# Shaping a minibinder against BolA

A lone tyrosine sits on a helix of the cell division protein BolA, from unclassified Gammaproteobacteria. Around it lie glutamines, basic side chains and a neighboring strand. This surface is the target for a series of variants of a 79-residue minibinder.

Target sequence: MNGDRIKEILLSGLGKCDIEIEIEGNKVVLNLVSSVFEGLSRVKRQQKVYALLNDMIASGEIHAVTMRTQTPHEIGS

Starting binder: QKFTIRYSPDAREVIVTFEDSPLDVTLYRLKGAFVVIIIVGQTALVKEAKNFRQVARETNKVGISTKDTKKMVDLLLAN

In silico complex, binder last:
Amino acid sequence: MNGDRIKEILLSGLGKCDIEIEIEGNKVVLNLVSSVFEGLSRVKRQQKVYALLNDMIASGEIHAVTMRTQTPHEIGS
Amino acid sequence: QKFTIRYSPDAREVIVTFEDSPLDVTLYRLKGAFVVIIIVGQTALVKEAKNFRQVARETNKVGISTKDTKKMVDLLLAN
């Protein structure tokens, strides 16, 4: 599993986004900061992110994703 | 523990919201499987579940009974 591929997919779909990725075998840990999440509930943010990864989840390449999704305002930008 | 189960047509998913907890659980279908999302605050764990038993395994971890999980799956499949 290639972290650069995941980062490319997320940037292509989210646009401007600070992305931290940790890969633990077939599990992925994401820390995402983007203004694209402003106005979205936590559920909507998670749905938006994993929709971009759904092919990798469906194929079994990614077995579990843990993600944190914040706006710049939420981290004191 | 008190929670509500509802279907969200915009997202095509079932959502469980816990009254006394920052916990949400969502369930939807992807290419013939289920996806279970367990959300605490701004952190989410996303897991694929190939069948009802695997869905229940995940939902049971957070206090959703197998009976209530069946309601979630039935609601999802009805829509």
């Amino acid at each position: 599993m290639n972290g650069d591929r995941i980062k490319e997919i997320l940037l292509s779909g989210l646009g401007k986004c600070d992305i931290e990725i940790e890969i633990e075998g077939n599990k992925v840990v994401l820390n995402l900061v983007s203004s694209v999440f402003e106005g979205l509930s936590r559920v909507k943010r998670q749905q938006k992110v994993y929709a971009l990864l759904n092919d990798m989840i469906a194929s079994g390449e990614i077995h579990a994703v843990t993600m944190r999704t914040q706006t710049p305002h939420e981290i004191g930008s | 523990q008190k929670f509500t189960i509802r279907y969200s047509p915009d997202a095509r998913e079932v959502i469980v919201t816990f009254e006394d907890s920052p916990l949400d659980v969502t369930l939807y279908r992807l290419k013939g499987a289920f996806v279970v999302i367990i959300i605490v605050g701004q952190t989410a764990l996303v897991k694929e579940a190939k069948n009802f038993r695997q869905v229940a395994r995940e939902t049971n971890k957070v206090g959703i009974s197998t009976k209530d999980t069946k309601k979630m799956v039935d609601l999802l499949l009805a829509n």

All structures and outcomes here are model predictions, so experiments might show something different. Each mutant is built on, and compared with, the best design so far, called the incumbent. Mutated residues always belong to the binder, and the partners they touch belong to the target.

Mutant 1. Ala11Asp puts an acid in a loop of the starting design, which has no reliable docked pose from which to read contacts. Our model suggests that it greatly enhances recognition of the target, and it becomes the incumbent. Asp11 forms a salt bridge with target Lys44, and both hydrogen-bonds to and rests against Gln47. These complementary partners probably help settle the binder in place.

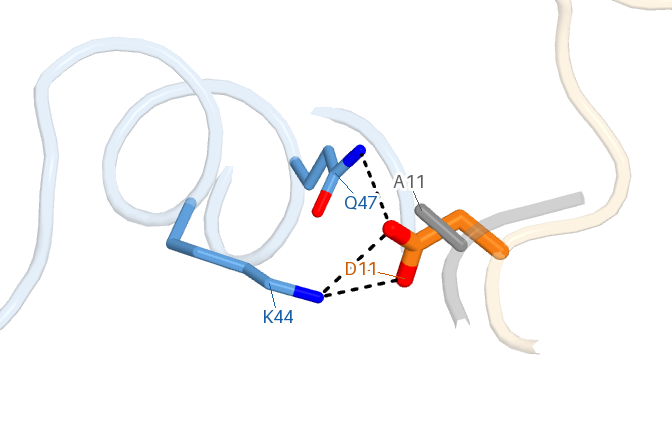
Ala11Asp beside target Lys44 and Gln47, with the old side chain in gray, the new one in orange and target residues in blue. Throughout, dashed lines are the polar contacts of just the one model drawn; the discussion ignores those that don't recur across predictions.

Mutant 2. Glu13Asn shortens and neutralizes a second-strand residue that hydrogen-bonds to target Gln47 and Tyr50, the lone tyrosine. When it is introduced into the incumbent, predicted binding is severely weakened. No dependable pose remains, perhaps because asparagine cannot reproduce glutamate's hydrogen bonds.

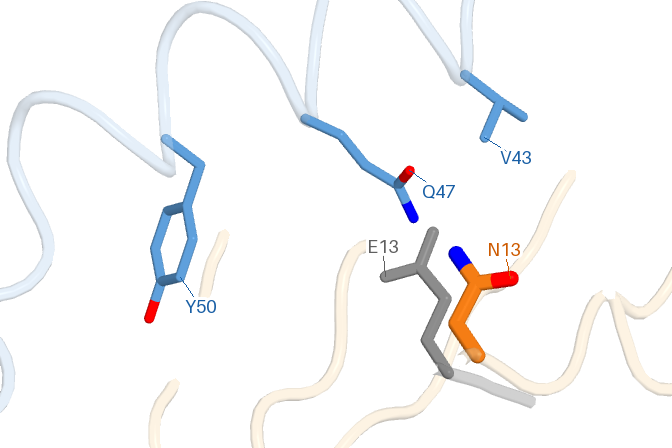
Glu13Asn with target Val43, Gln47 and Tyr50.

Mutant 3. Ile38His changes a fourth-strand residue with no lasting target contact. In this variant, the modelled association is far weaker than in the incumbent. Histidine finds no partner either, while binder Asp11 loses its hydrogen bond to Gln47 and binder Tyr28 its packing against Asn54. Direct contacts do not explain this; the binder's own fold may be disturbed.

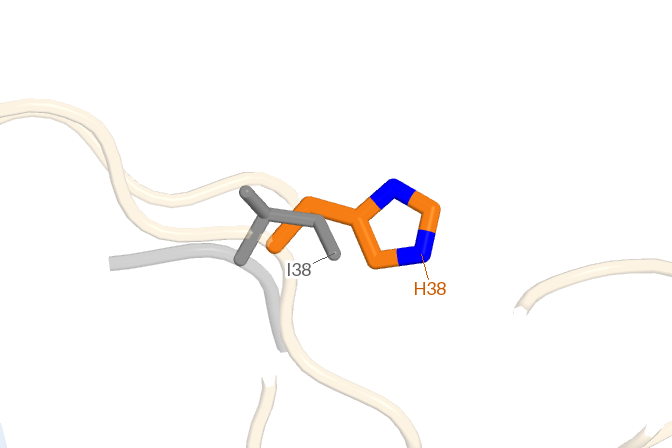
Ile38His, with no target residue near enough to draw.

Mutant 4. Glu48Arg reverses a charge on the fifth strand, where the backbone pairs with that of target His63. The mutation seems favorable to predicted binding and is carried forward. Arg48 keeps the pairing, lies against target Ile57 and hydrogen-bonds to its backbone. Arginine can donate to a backbone carbonyl, which glutamate cannot, and that may explain the gain.

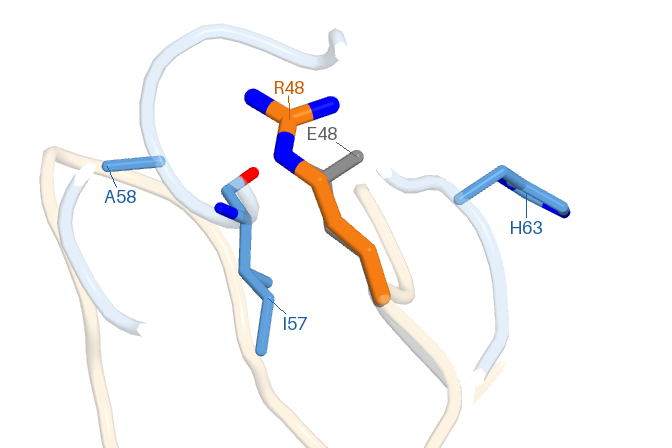
Glu48Arg with target Ile57, Ala58 and His63.

Mutant 5. Ile37Glu/Gln42Met/Leu45Phe alters fourth-strand Ile37, which leans on target Tyr50; loop Gln42, which hydrogen-bonds to Thr69, Gln70 and Glu74; and fifth-strand Leu45, which grazes Val65 and Thr66. Predicted affinity afterward: sharply reduced. Phe45 meets Thr66, but Glu37 leaves Tyr50 and Met42 keeps only glancing contacts. Lost packing and lost hydrogen bonds are both plausible causes, and no single mutation can be blamed.

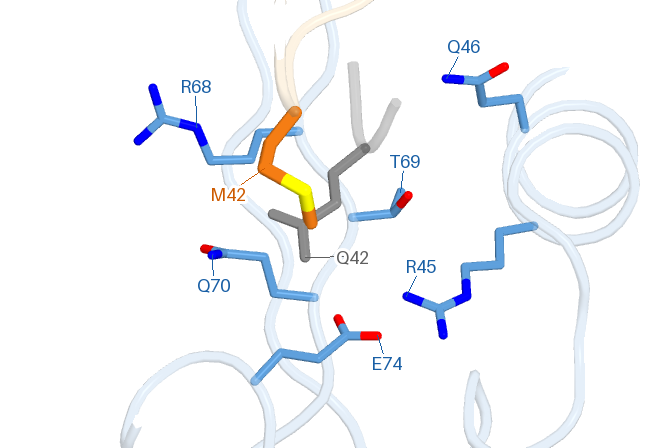
Gln42Met with nearby target residues, including Thr69, Gln70 and Glu74.

Mutant 6. Glu13Arg/Asp24Asn/Leu45Gln replaces the lightly engaged Leu45 and two acids: Glu13, bonded to target Gln47 and Tyr50, and third-strand Asp24, which salt-bridges Arg42 and touches Val43. The computed verdict: probable impairment, and a large one. Arg13 keeps the hydrogen bond to Tyr50 but not Gln47, Asn24 disengages, and Gln45 contacts Thr66. Removing negative charge beside a basic stretch of helix may be costly, though the effects cannot be separated.

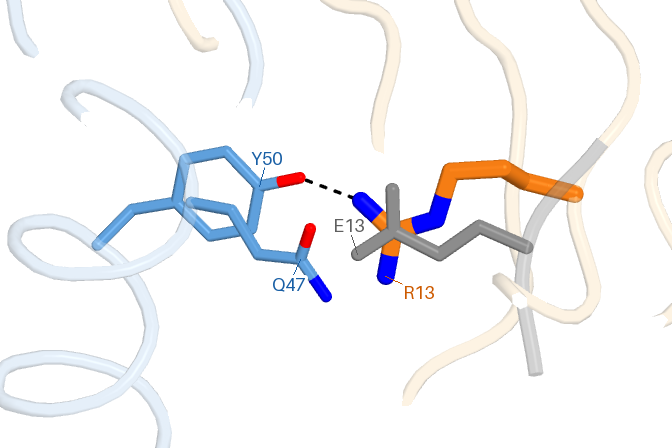
Glu13Arg with target Gln47 and Tyr50.

Mutant 7. Leu30His changes a third-strand residue lying against target Asn54, Ile57 and Ala58. Our model suggests that it enhances recognition, and it joins the incumbent. His30 still touches Asn54 and Ala58 and adds a hydrogen bond to Asp55, which also gains a salt bridge from binder Lys31. A polar ring seems to suit this partly polar patch.

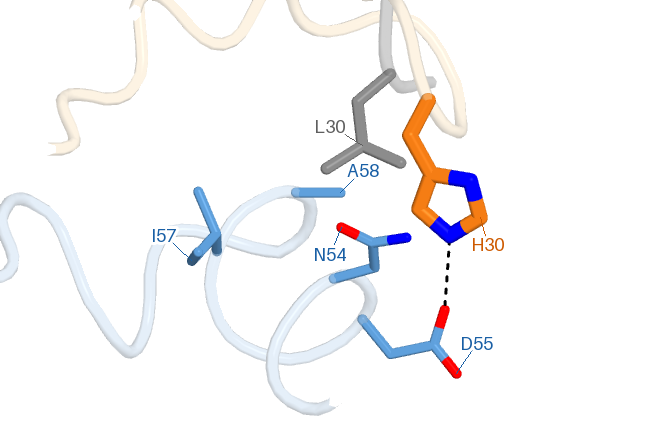
Leu30His with target Asn54, Asp55, Ile57 and Ala58.

Mutant 8. Tyr28Trp enlarges a third-strand ring that contacts target Tyr50 and Asn54 and hydrogen-bonds to the latter. When it enters the incumbent, predicted binding is greatly weakened. Trp28 lies against Gln47 and Tyr50, giving up Asn54, and the pose shifts, rearranging the contacts of binder Asp11 and Glu13. The larger ring may fit poorly among its present neighbors.

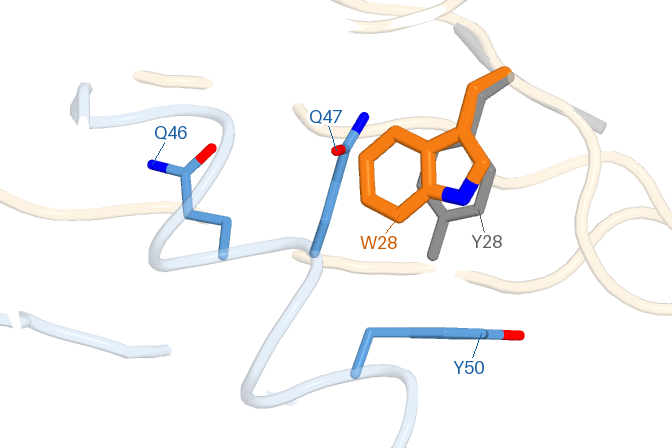
Tyr28Trp with target Gln46, Gln47 and Tyr50, the old binder overlaid on the new pose.

Mutant 9. Ile37Ser puts a small polar residue where isoleucine presses against target Tyr50. In this variant, the expected hold on the target is weaker than in the incumbent. Ser37 only brushes Gln46, and the binder moves. Serine probably leaves a space beside Tyr50 that nothing here makes up for.

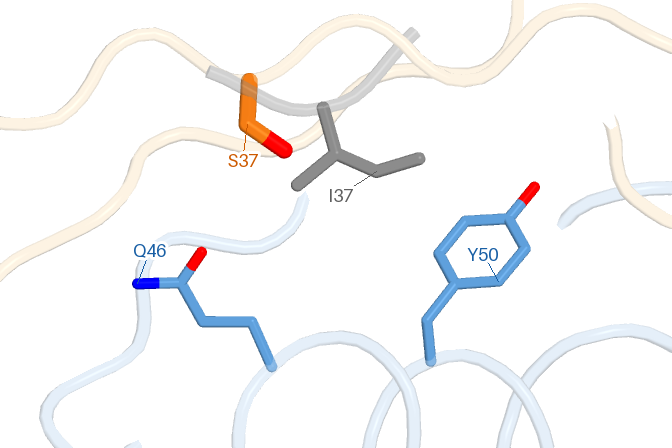
Ile37Ser with target Gln46 and Tyr50.

Mutant 10. Tyr28Thr removes the ring that spans target Tyr50 and Asn54. Placed in the incumbent, it seems highly unfavorable to modelled binding. Thr28 reaches only Tyr50, which loses its packing with binder Glu13 and its hydrogen bond with binder Thr26. Threonine is likely too small to support this cluster.

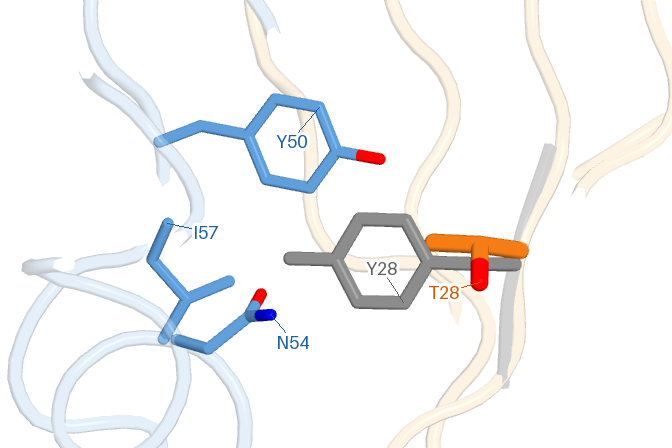
Tyr28Thr with target Tyr50, Asn54 and Ile57.

Mutant 11. Glu13Ala trims away the side chain that bonds to target Gln47 and Tyr50. Computed affinity afterward: essentially unchanged, so the incumbent stays. Ala13 hardly reaches Gln47, but the pose shifts and binder Asp11 trades its Lys44 salt bridge for contacts with Ser41 and Val43. That rearrangement may offset the loss, suggesting that glutamate is not indispensable.

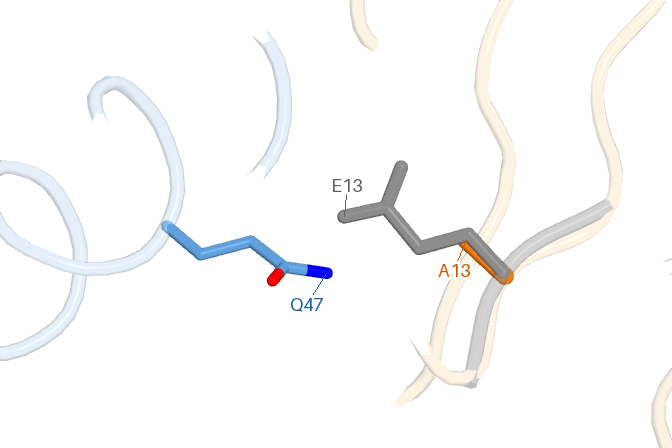
Glu13Ala with target Gln47, the old binder overlaid on the new pose.

Mutant 12. Leu45Val shortens a fifth-strand residue that skims target Val65 and Thr66. The prediction: probable impairment, by a wide margin. Val45 settles against Thr66 and binder Lys47 against Ala64, but binder Thr43 leaves Arg68, and target Tyr50 again loses contacts with binder Glu13 and Thr26. The cost may lie in these indirect changes, since the local contacts do not explain it.

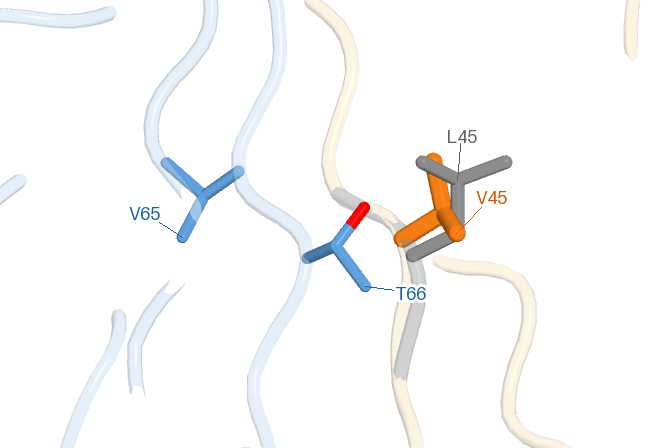
Leu45Val with target Val65 and Thr66.

Mutant 13. Glu13Gln removes the charge facing target Gln47 and Tyr50 while preserving side-chain length. Our model suggests that it strongly hinders recognition. Gln13 retains only the Tyr50 hydrogen bond, and binder Asp11 also loses its bond to Gln47. Since alanine is tolerated, a mismatched polar group may cost more here than having none.

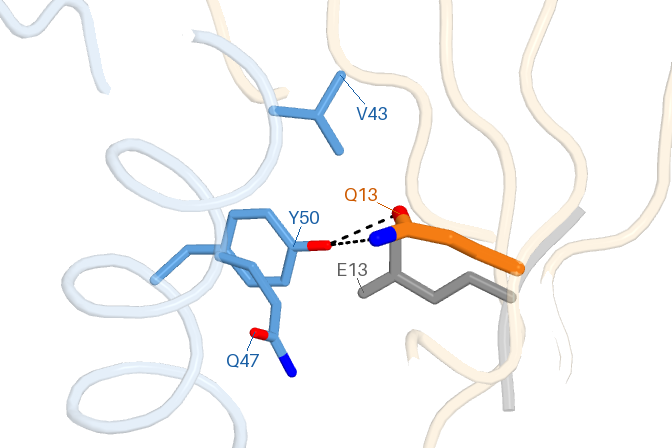
Glu13Gln with target Val43, Gln47 and Tyr50.

Mutant 14. Arg48Glu restores the starting residue where arginine now bonds to the backbones of target Ile57, Ala58 and His63 and touches Gly60. When it is introduced, predicted binding is much weakened. Glu48 merely grazes Ile57 and Ala58, supporting the idea that the carbonyls at this helix end prefer a positive hydrogen-bond donor to an acid.

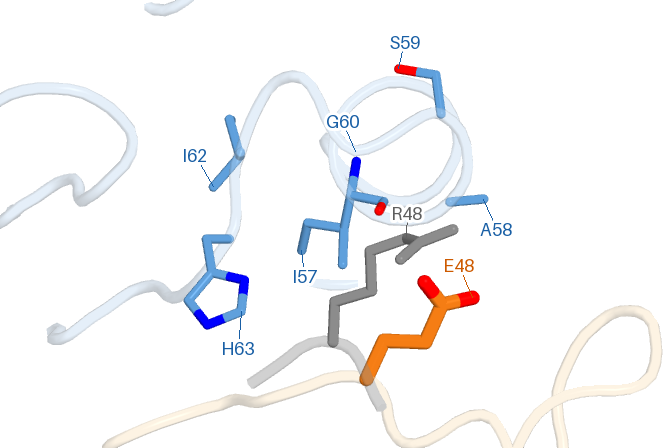
Arg48Glu with nearby target residues, including Ile57, Ala58, Gly60 and His63.

Mutant 15. Asp24Glu lengthens the acid that pairs with target Arg42 and rests on Val43. In this variant, computed binding is weaker than in the incumbent. The salt bridge survives, but this residue's Val43 contact disappears and the pose shifts. Reach apparently matters here even when charge is preserved.

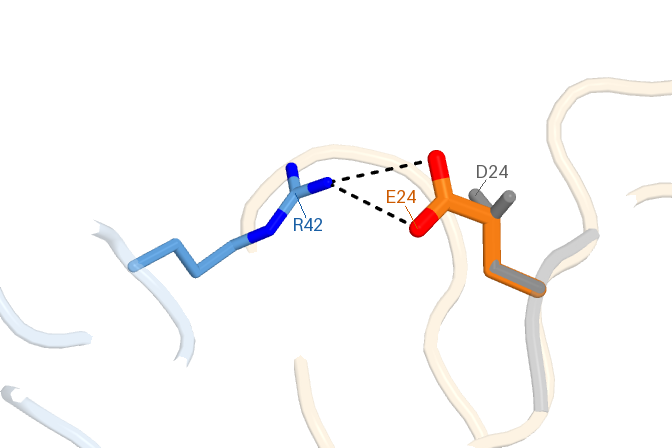
Asp24Glu with target Arg42, the old binder overlaid on the new pose.

Mutant 16. His30Gln/Gln42Asn/Arg48Met changes the side chains that hydrogen-bond, respectively, to target Asp55, to Gln70 and Glu74, and to the backbone of Ile57 and Ala58. The combination seems very unfavorable to predicted binding. All those bonds vanish, although Gln30 bonds to Asn54, Asn42 keeps its backbone pairing with Thr69, and Met48 lies against Ile57 and Ala58. The polar losses probably add up, but their shares are unknown.

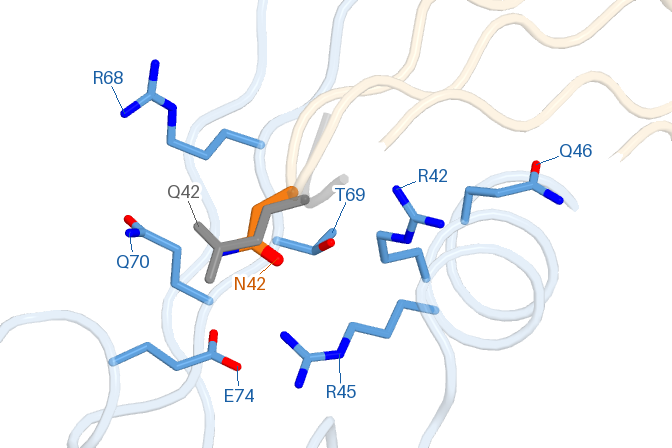
Gln42Asn with nearby target residues, including Gln46, Thr69, Gln70 and Glu74.

Mutant 17. Thr26Ala/Tyr28Trp/Ile37Ser remodels the surroundings of target Tyr50, which hydrogen-bonds with third-strand Thr26 and packs against Tyr28 and Ile37. Expected affinity afterward: improved, making this the incumbent. In a shifted pose, Trp28 spreads across target Val43, Gln46, Gln47 and Tyr50, Ala26 touches Val43, and Ser37 hydrogen-bonds to Gln46. Binder Asp11 exchanges Lys44 for Ser41. Tyr28Trp and Ile37Ser each fare worse alone, so context matters: smaller neighbors may make room for tryptophan. Thr26Ala has not been tested alone and cannot take sole credit.

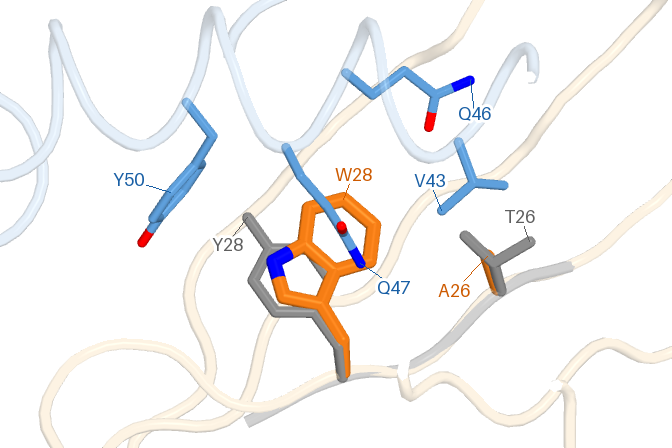
Tyr28Trp and Thr26Ala with target Val43, Gln46, Gln47 and Tyr50, the old binder overlaid on the new pose.

Mutant 18. Gln42Glu adds a charge to a loop residue that now rests against target Arg42. The model's verdict: probably a wash, and the incumbent stays. Glu42 contacts target Arg68 instead, without a salt bridge, so one packing contact may simply replace another.

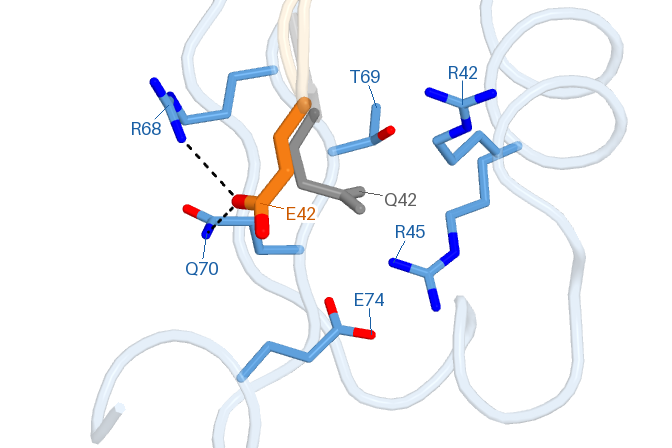
Gln42Glu with nearby target residues, including Arg42, Arg45 and Arg68.

Mutant 19. Lys31Gly removes a loop side chain that now only skims target Asn54. Our model suggests that it has little effect on recognition, and it is not kept. Gly31 makes no persistent contact, and in this pose there is probably little to lose.

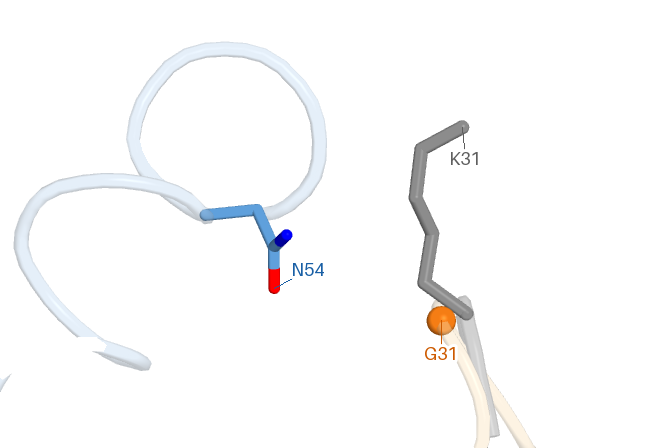
Lys31Gly with target Asn54.

The best design overall is mutant 17, which carries Ala11Asp/Thr26Ala/Tyr28Trp/Leu30His/Ile37Ser/Glu48Arg. It is predicted to bind far better than the start, with a confidently modelled interface.

Final binder: QKFTIRYSPDDREVIVTFEDSPLDVALWRHKGAFVVSIIVGQTALVKRAKNFRQVARETNKVGISTKDTKKMVDLLLAN

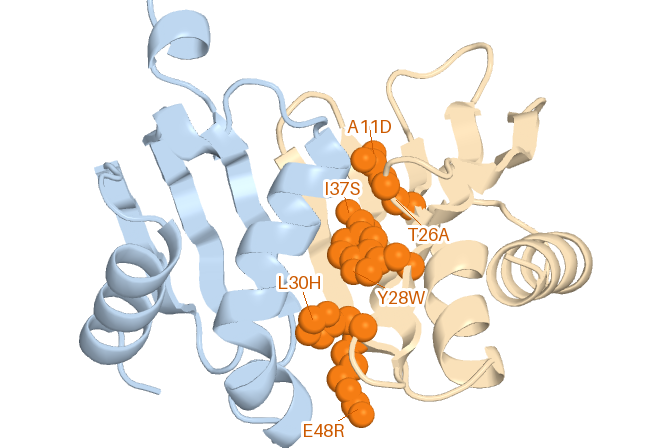
The whole final complex, with the target in pale blue, the binder in pale orange and side chains that differ from the start as orange spheres.

So what does BolA want from a binder? At the center, the predictions favor a large aromatic at binder position 28, lying along the helix that bears target Tyr50. Tryptophan is favored in the company of small Ala26 and Ser37, with binder His30, Val35 and Val46 also gathering around Tyr50 and binder Ile39 against Gln46. Alongside, binder Ala44 and Val46 pair backbone to backbone with target Met67 and Val65.

Toward the edges, the predictions favor short acids at binder positions 11 and 24, which in the final pose meet target Ser41 and Arg42, and arginine at position 48 against target Ile57 and Ala58. In that pose, binder positions 31 and 42 each tolerate the change tried.

The predictions disfavor an acid at binder position 48, a longer acid at 24, amides at 13, threonine at 28, histidine at 38 and valine at 45, even though the last two replace residues with little or no target contact. They also disfavor introducing Trp28 or Ser37 alone, so the side chains around the target's tyrosine are best chosen together.